Scientist: The target is a phosphoesterase or phosphohydrolase from Alphaproteobacteria, or one domain of it: MTRTFFTADTHFGHASVIRMCGRPFATVDEMNREMIARWNAAVGPRDEIWHLGDFAYKMPVADARGIWDALNGRKSLIRGNHDKASVAEWGWESVHDLHEIAVDGRRVVLCHYPLAEWPAYFRDAIHLYGHVHGNRHVAGAVDVGVDCWDFRPVTLAEILARRTPPPIPPRQLEDWERAYIEQAKLEAERRALDEILGQRVDQSGGR

The starting minibinder is: SRLLIELKKVFNEADMAILKEVMREVIGPASVDEEDDDMDEDELNDNVEKLGEGLLDKYGHDHPIAKELFAHFI

Modelled complex:
């Protein structure tokens, strides 16, 4: 039986992040080694894991790839601000900017950035994010970055135990807000469809 | 500088006064010039790190300005 895990903001290779985020490591080599060990202790080879962005920074691409190869699981990426094209082109199961999945019948909206509202917000979808390193709280959403979770990936069950439900009742949305939310949803659906069709793009020679 | 311009999108005038003081000390007086420059993304990120370290040195880890800087730029 496969499990689904979430993490973000590993910042492999980024020595300055240790001081900036108060990470409990003496060196970047210790940080990298500990996070690899904790990832592999939690995530099995056939488990699914979503990395919500900022995988590595200030590290040669080949060294970051070596870390990536050593990490267990079927890995999918939600791109962060530090994830250059060279990282995004690795053998991730999928790569997105904004994406919705279902885990145990629950709708989960994934974005590197904390969103004020997200698709299915009023239908109890949970938003997972990173980027802010625990420095911001968004009701109804959870920061899954390593700074918030003892430098290890986490399950939806662990996430739900920490989540603060969004305020209810929802306010009436103005037309521009409805249009903005609908456009974000359509773009996410378009990217999901394009990814399915992207697997078929090189095969689309018929006609 | 590009750094100054980007920070103004996030921080109010009072916070900017504190940020400019630290920027002058840890980056240099050109960093607080109002004129944009051609700082690329890597240079911007390096300067954000210098600014963050300066804030931590001066005000400690829990200062609201440092937390907000890290939330937006790191």
């Amino acid at each position: 039986m496969t499990r689904t895990f979430f993490t973000a903001d590993t910042h492999f290779g980024h020595a300055s992040v240790i001081r900036m985020c108060g990470r409990p490591f003496a060196t970047v080599d210790e940080m990298n080694r500990e996070m690899i060990a904790r990832w592999n202790a939690a995530v099995g080879p056939r488990d699914e894991i979503w990395h919500l962005g900022d995988f590595a920074y200030k590290m040669p691409v080949a060294d970051a790839r070596g870390i990536w190869d050593a990490l267990n699981g079927r890995k999918s990426l939600i791109r962060g601000n530090h994830d250059k094209a060279s990282v995004a082109e690795w053998g991730w199961e999928s790569v997105h900017d904004l994406h919705e999945i279902a885990v145990d019948g629950r709708r989960v909206v994934l974005c590197h950035y904390p969103l004020a509202e997200w698709p299915a917000y009023f239908r109890d979808a949970i938003h997972l994010y990173g980027h802010v390193h625990g420095n911001r709280h968004v009701a109804g959403a959870v920061d899954v970055g390593v700074d918030c979770w003892d430098f290890r990936p986490v399950t939806l069950a662990e996430i739900l135990a920490r989540r603060t439900p969004p305020p209810i009742p929802p306010r009436q949305l103005e037309d521009w807000e409805r249009a903005y939310i609908e456009q974000a949803k359509l773009e996410a659906e378009r990217r999901a469809l394009d990814e399915i069709l992207g697997q078929r793009v090189d095969q689309s020679g018929g006609r | 500088s590009r750094l100054l311009i980007e920070l103004k999108k996030v921080f109010n005038e009072a916070d900017m006064a504190i940020l400019k003081e630290v920027m002058r000390e840890v980056i240099g007086p050109a960093s607080v010039d109002e004129e944009d420059d051609d700082m690329d993304e890597d240079e911007l990120n390096d300067n954000v790190e210098k600014l963050g370290e300066g804030l931590l040195d001066k005000y400690g880890h829990d200062h609201p300005i440092a937390k907000e800087l890290f939330a937006h730029f790191i």

Colleague: Every structure and binding outcome we discuss is a computed prediction rather than a measurement.

Scientist: The first round is A71V, where the binder's Ala71 rests against target Val132. Would the complex be more or less stable?

Colleague: About equally stable, by prediction, so the start remains our template, the best design so far. Val71 meets target Asn135 instead. Binder Phe70 gains contacts while His72 loses target Arg136, so the changes may cancel.

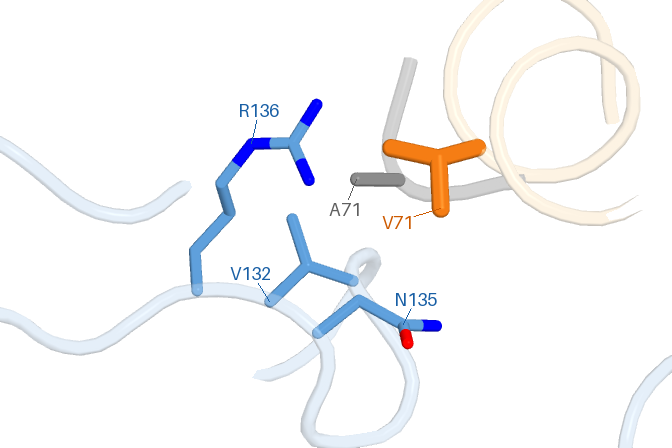
A71V beside target Val132, Asn135 and Arg136, with the old side chain gray, the new one orange and target residues blue. Dashes in these pictures mark polar contacts in a single prediction; the text follows the consensus of the predictions, so the two can differ.

Scientist: Binder Phe70 leans on target Met20. Any binding penalty from F70V?

Colleague: None; it's a predicted bonus, and the mutation enters the template. Val70 keeps Met20 and adds target His133, though binder Asp42 loses its salt bridge to target Lys84. A compact hydrophobic group probably fits here more easily than a ring.

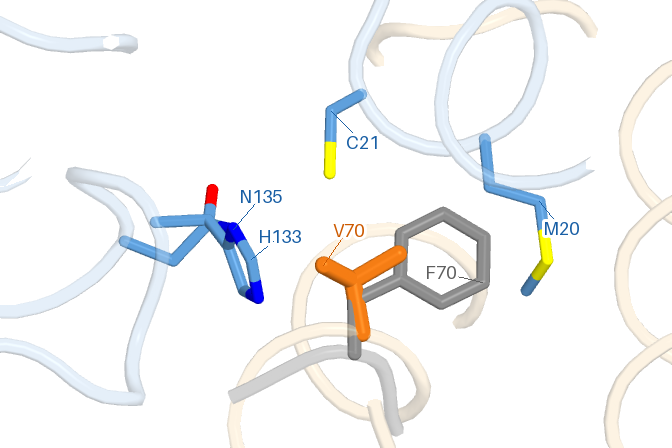
F70V with target Met20, Cys21, His133 and Asn135.

Scientist: Our Ala71 still touches target Val132. What is the expected outcome of A71S?

Colleague: Probably unchanged binding, so alanine stays. Ser71 keeps that contact, and the Asp42 salt bridge returns. The added hydroxyl finds no steady partner, which may be why it adds little.

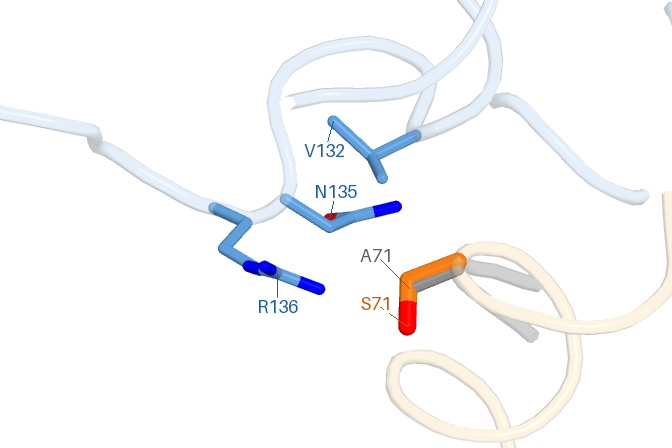
A71S with target Val132, Asn135 and Arg136.

Scientist: Binder Glu53 forms a salt bridge with target Arg19. Does E53S raise, lower or preserve binding?

Colleague: It is predicted to preserve it, and the template keeps glutamate. Ser53 hydrogen-bonds to the same arginine, which plausibly makes up for the lost charge pair.

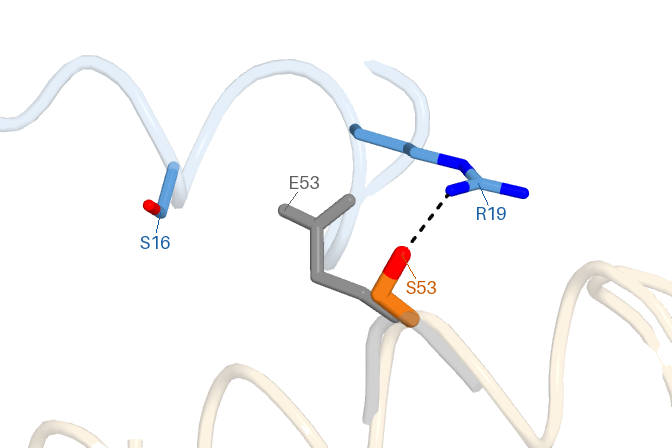
E53S with target Ser16 and Arg19.

Scientist: Binder Glu49 hydrogen-bonds to target His14 and Ser16. With E49D, would the complex be more or less stable?

Colleague: More stable in the prediction, so we carry it forward. Asp49 keeps the His14 bond, still touches Ser16 and gains a salt bridge to target Lys58. The shorter chain seems to place its charge better. Along the same binder helix, Asn45 now meets target Tyr57, Glu53 bonds to Ser16, and Asp42 regains Lys84.

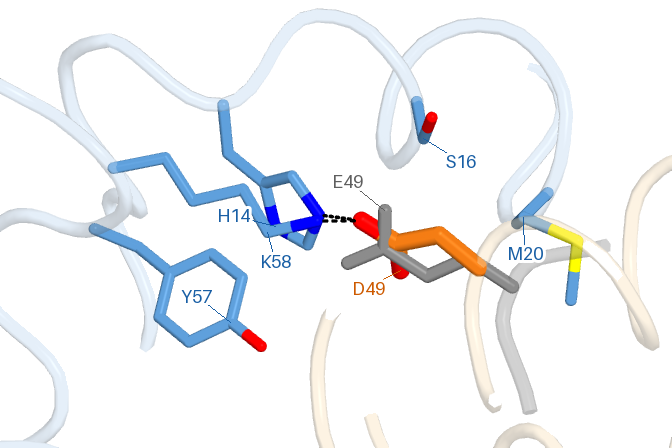
E49D with target His14, Ser16, Tyr57 and Lys58.

Scientist: The binder's last residue, Ile74, nestles against target His14, Met20 and His133, and its backbone bonds to target His82. Does I74A carry a penalty?

Colleague: Yes, a predicted penalty, so isoleucine stays. Ala74 only grazes the histidine-rich pocket, and the backbone bond is gone. A methyl group is probably too small to seat the end of the chain.

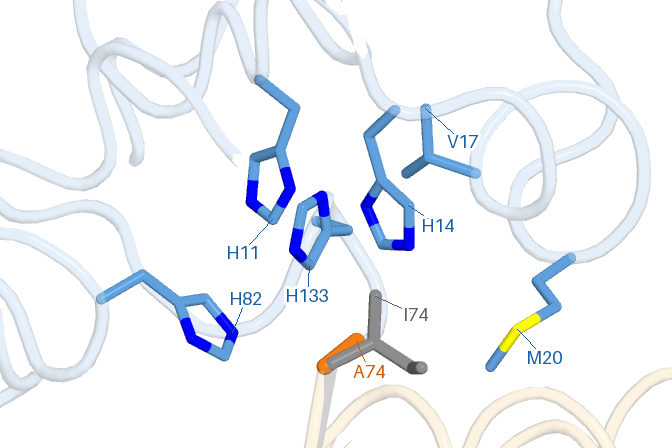
I74A with target His11, His14, Met20, His82 and His133.

Scientist: Binder Leu56 lies against target Arg19 and Met20. What should we expect from L56V?

Colleague: Probably improved binding, and the template takes it. Val56 touches only Arg19, while binder Glu53 settles against target Ser16 and binder Lys67 against target Asn135. The smaller residue may let the binder sit better, but its own contacts don't explain the gain.

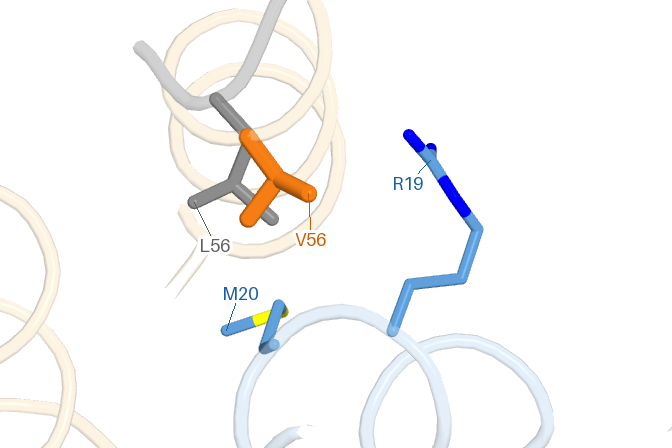
L56V with target Arg19 and Met20.

Scientist: Binder His72 hydrogen-bonds to target Arg136. Does H72W raise, lower or preserve binding?

Colleague: Preserves it, as modelled, and the template is unchanged. Trp72 merely brushes target His131 and Arg136, suggesting that the hydrogen bond is dispensable and the larger ring finds little to hold.

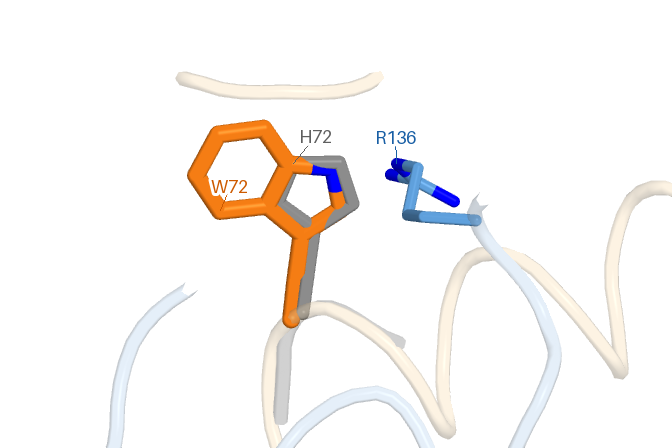
H72W with target Arg136.

Scientist: Back to our Ile74, among target His14, Met20 and His133. Would I74P make the complex more or less stable?

Colleague: Far less stable, by prediction, so we keep isoleucine. Pro74 retains the backbone bond to target His82 but trades those side-chain contacts for target His131. Its rigid ring probably cannot fill the pocket, and the backbone bond alone seems insufficient.

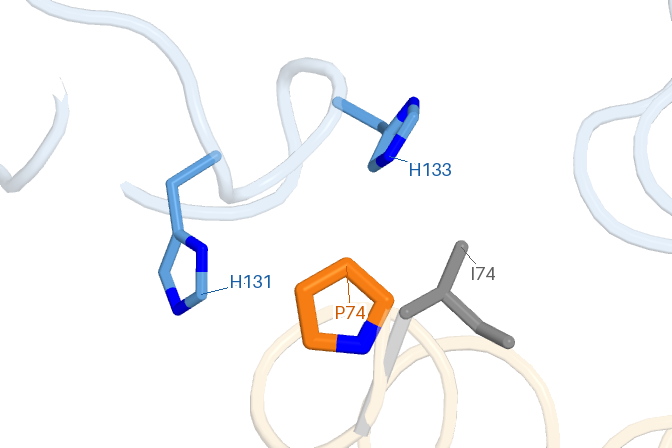
I74P with target His131 and His133, the old binder overlaid on the new pose.

Scientist: This round combines D42S, E53D, E68N and V70A. Binder Asp42 and Glu68 pair with target Lys84 and Arg136, Glu53 bonds to target Ser16, and Val70 touches target Met20 and His133. Any penalty?

Colleague: Yes, a computed penalty, and none is kept. Asp53 still bonds to Ser16, but Ser42 and Asn68 have no steady partners, and Ala70 hardly reaches the target. Lost salt bridges and thinner packing could both contribute; this round can't separate them.

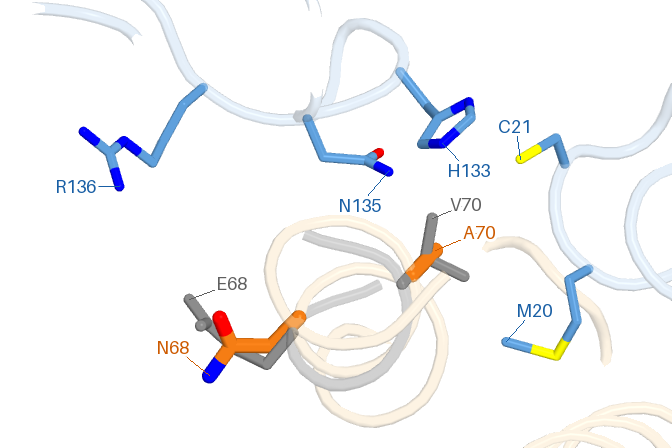
V70A and E68N with target Met20, Cys21, His133 and Arg136.

Scientist: Binder Asp49 engages target His14, Ser16 and Lys58. What is the expected outcome of D49Y?

Colleague: Probably greatly diminished binding, so aspartate stays. Tyr49 contacts target His14, Met20 and Tyr57 and bonds to His82. However, the Lys58 salt bridge and His14 hydrogen bond vanish, and binder Asn45 loses Tyr57. The bulky, neutral ring likely disrupts a polar network worth more than its new contacts.

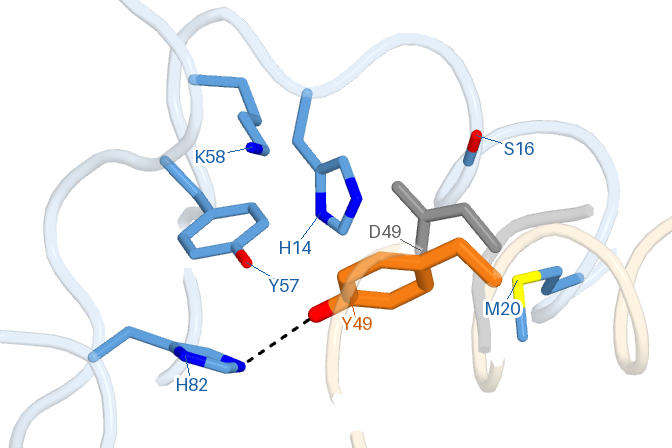
D49Y with target His14, Met20, Tyr57, Lys58 and His82.

Scientist: Now take N45E, K67R, A71V and I74L together. Binder Asn45 touches target Tyr57, Lys67 target Asn135, Ala71 target His131 and Val132, and Ile74 the histidine pocket. Is binding raised, lowered or preserved?

Colleague: Raised, in the prediction, and all four join the template. Glu45 adds a backbone hydrogen bond with target Lys58, Arg67 bonds to Asn135, and Val71 extends to target Asn135 and Arg136. Leu74 adds target His11 and a backbone bond to Asn81. A fuller fit may explain the gain, though no single mutation can take the credit.

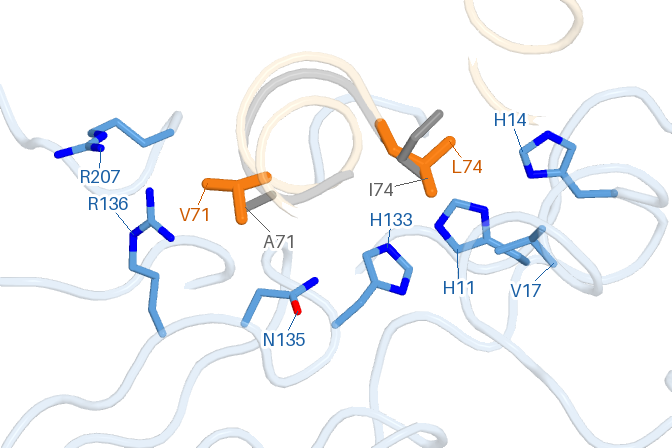
I74L and A71V with target His11, His14, His133, Asn135 and Arg136.

Scientist: Binder Gly52 only skims target Met20. Would G52Y leave the complex more or less stable?

Colleague: Far less stable, as computed, so glycine stays. The binder can no longer be placed reliably, leaving no new contacts to interpret. Perhaps there is no room for a ring between this helix and the target.

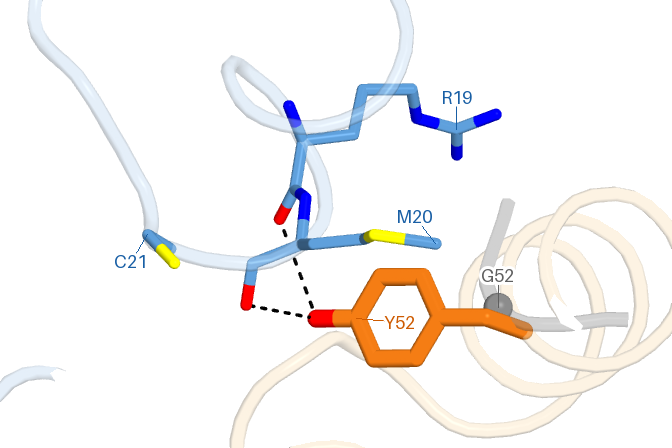
G52Y with target Arg19, Met20 and Cys21.

Scientist: In the current template, Asp42 has no lasting contact with the target. Any penalty from D42E?

Colleague: None predicted, and no bonus either, so aspartate stays. Glu42 finds no steady partner despite its longer reach, suggesting a peripheral position.

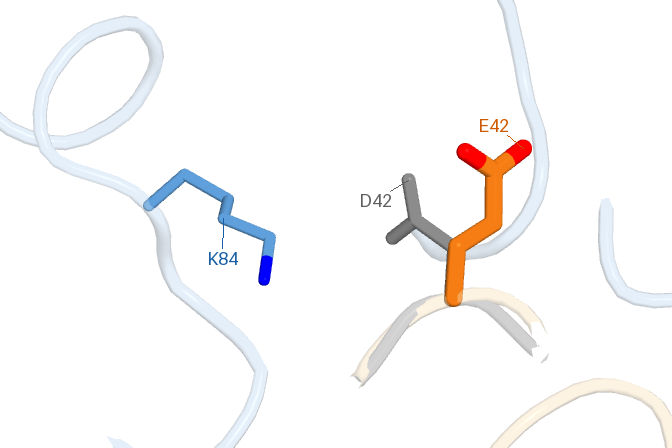
D42E with target Lys84.

Scientist: Binder Val71 touches target Val132, Asn135 and Arg136, with a backbone bond to His131. What do you expect from V71S?

Colleague: Probably unchanged binding, and valine stays. Binder Ser71 and His72 both hydrogen-bond to Arg136, while valine's contacts and the Glu68 salt bridge disappear. The arginine seems able to swap partners at little cost.

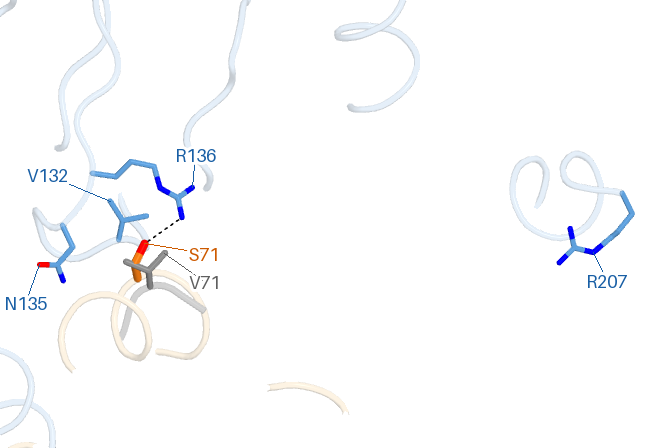
V71S with target Val132, Asn135 and Arg136.

Scientist: Consider A17L, E45N, V71A and L74I. Binder Ala17 has no steady target contact, Glu45 holds target Tyr57 and Lys58, Val71 lies along the target's Val132 loop, and Leu74 occupies the pocket. Do they raise, lower or preserve binding?

Colleague: They lower predicted binding, so the template stands. Leu17 makes no lasting contact either. Asn45 loses Lys58, Ala71 loses target Asn135 and Arg136, and Ile74 loses target His11, His14 and Asn81. Those reversions probably account for the drop together, though an effect of A17L on the fold can't be excluded.

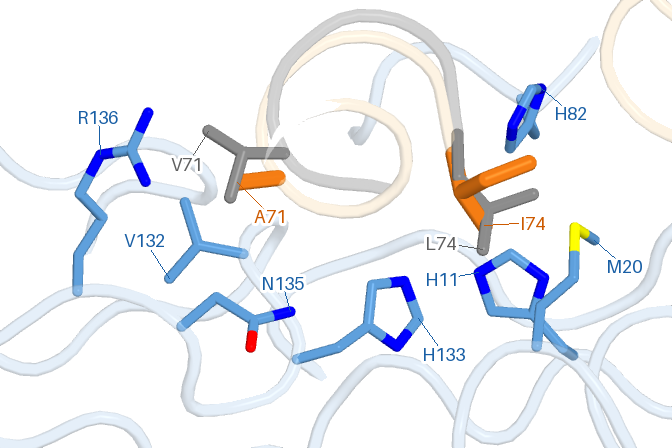
L74I and V71A with target His11, Met20, His82, Val132 and Arg136.

Scientist: Which design ranks best overall?

Colleague: The template carrying N45E, E49D, L56V, K67R, F70V, A71V and I74L. It is predicted to bind far better than the start, with a confidently modelled interface: SRLLIELKKVFNEADMAILKEVMREVIGPASVDEEDDDMDEDELEDNVDKLGEGLVDKYGHDHPIARELVVHFL

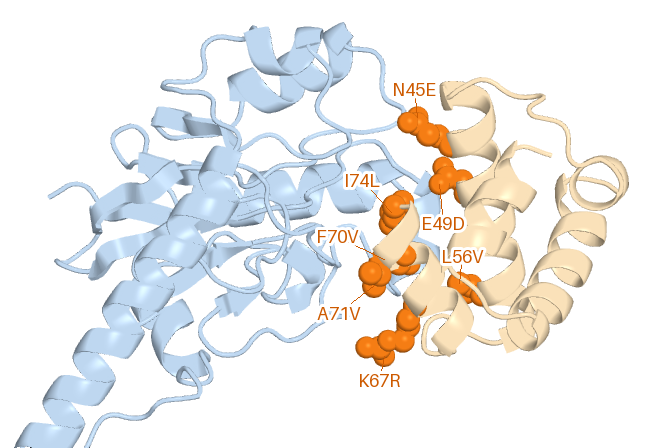
The whole final complex, with the target pale blue, the binder pale orange and side chains that differ from the start as orange spheres.

Scientist: So what does this target want from a binder?

Colleague: The predictions favor an acidic helix face, with binder Asp49 at target His14 and Lys58. Around it, binder Glu45 meets target Tyr57, Asp46 meets Lys58, Glu53 meets Ser16 and Asp57 meets Arg19. They also favor compact valines at binder positions 56 and 70, beside target Arg19 and Met20, and a large aliphatic residue such as Leu74 in the histidine pocket, its backbone bonded to target Asn81 and His82. Binder Arg67 and Glu68 supply polar partners for target Asn135 and Arg136.

Binder positions 42, 53, 71 and 72 tolerate the single mutations tried. The predictions argue against tyrosine at 49 or 52, alanine or proline at 74, and stripping away salt bridges while shrinking Val70.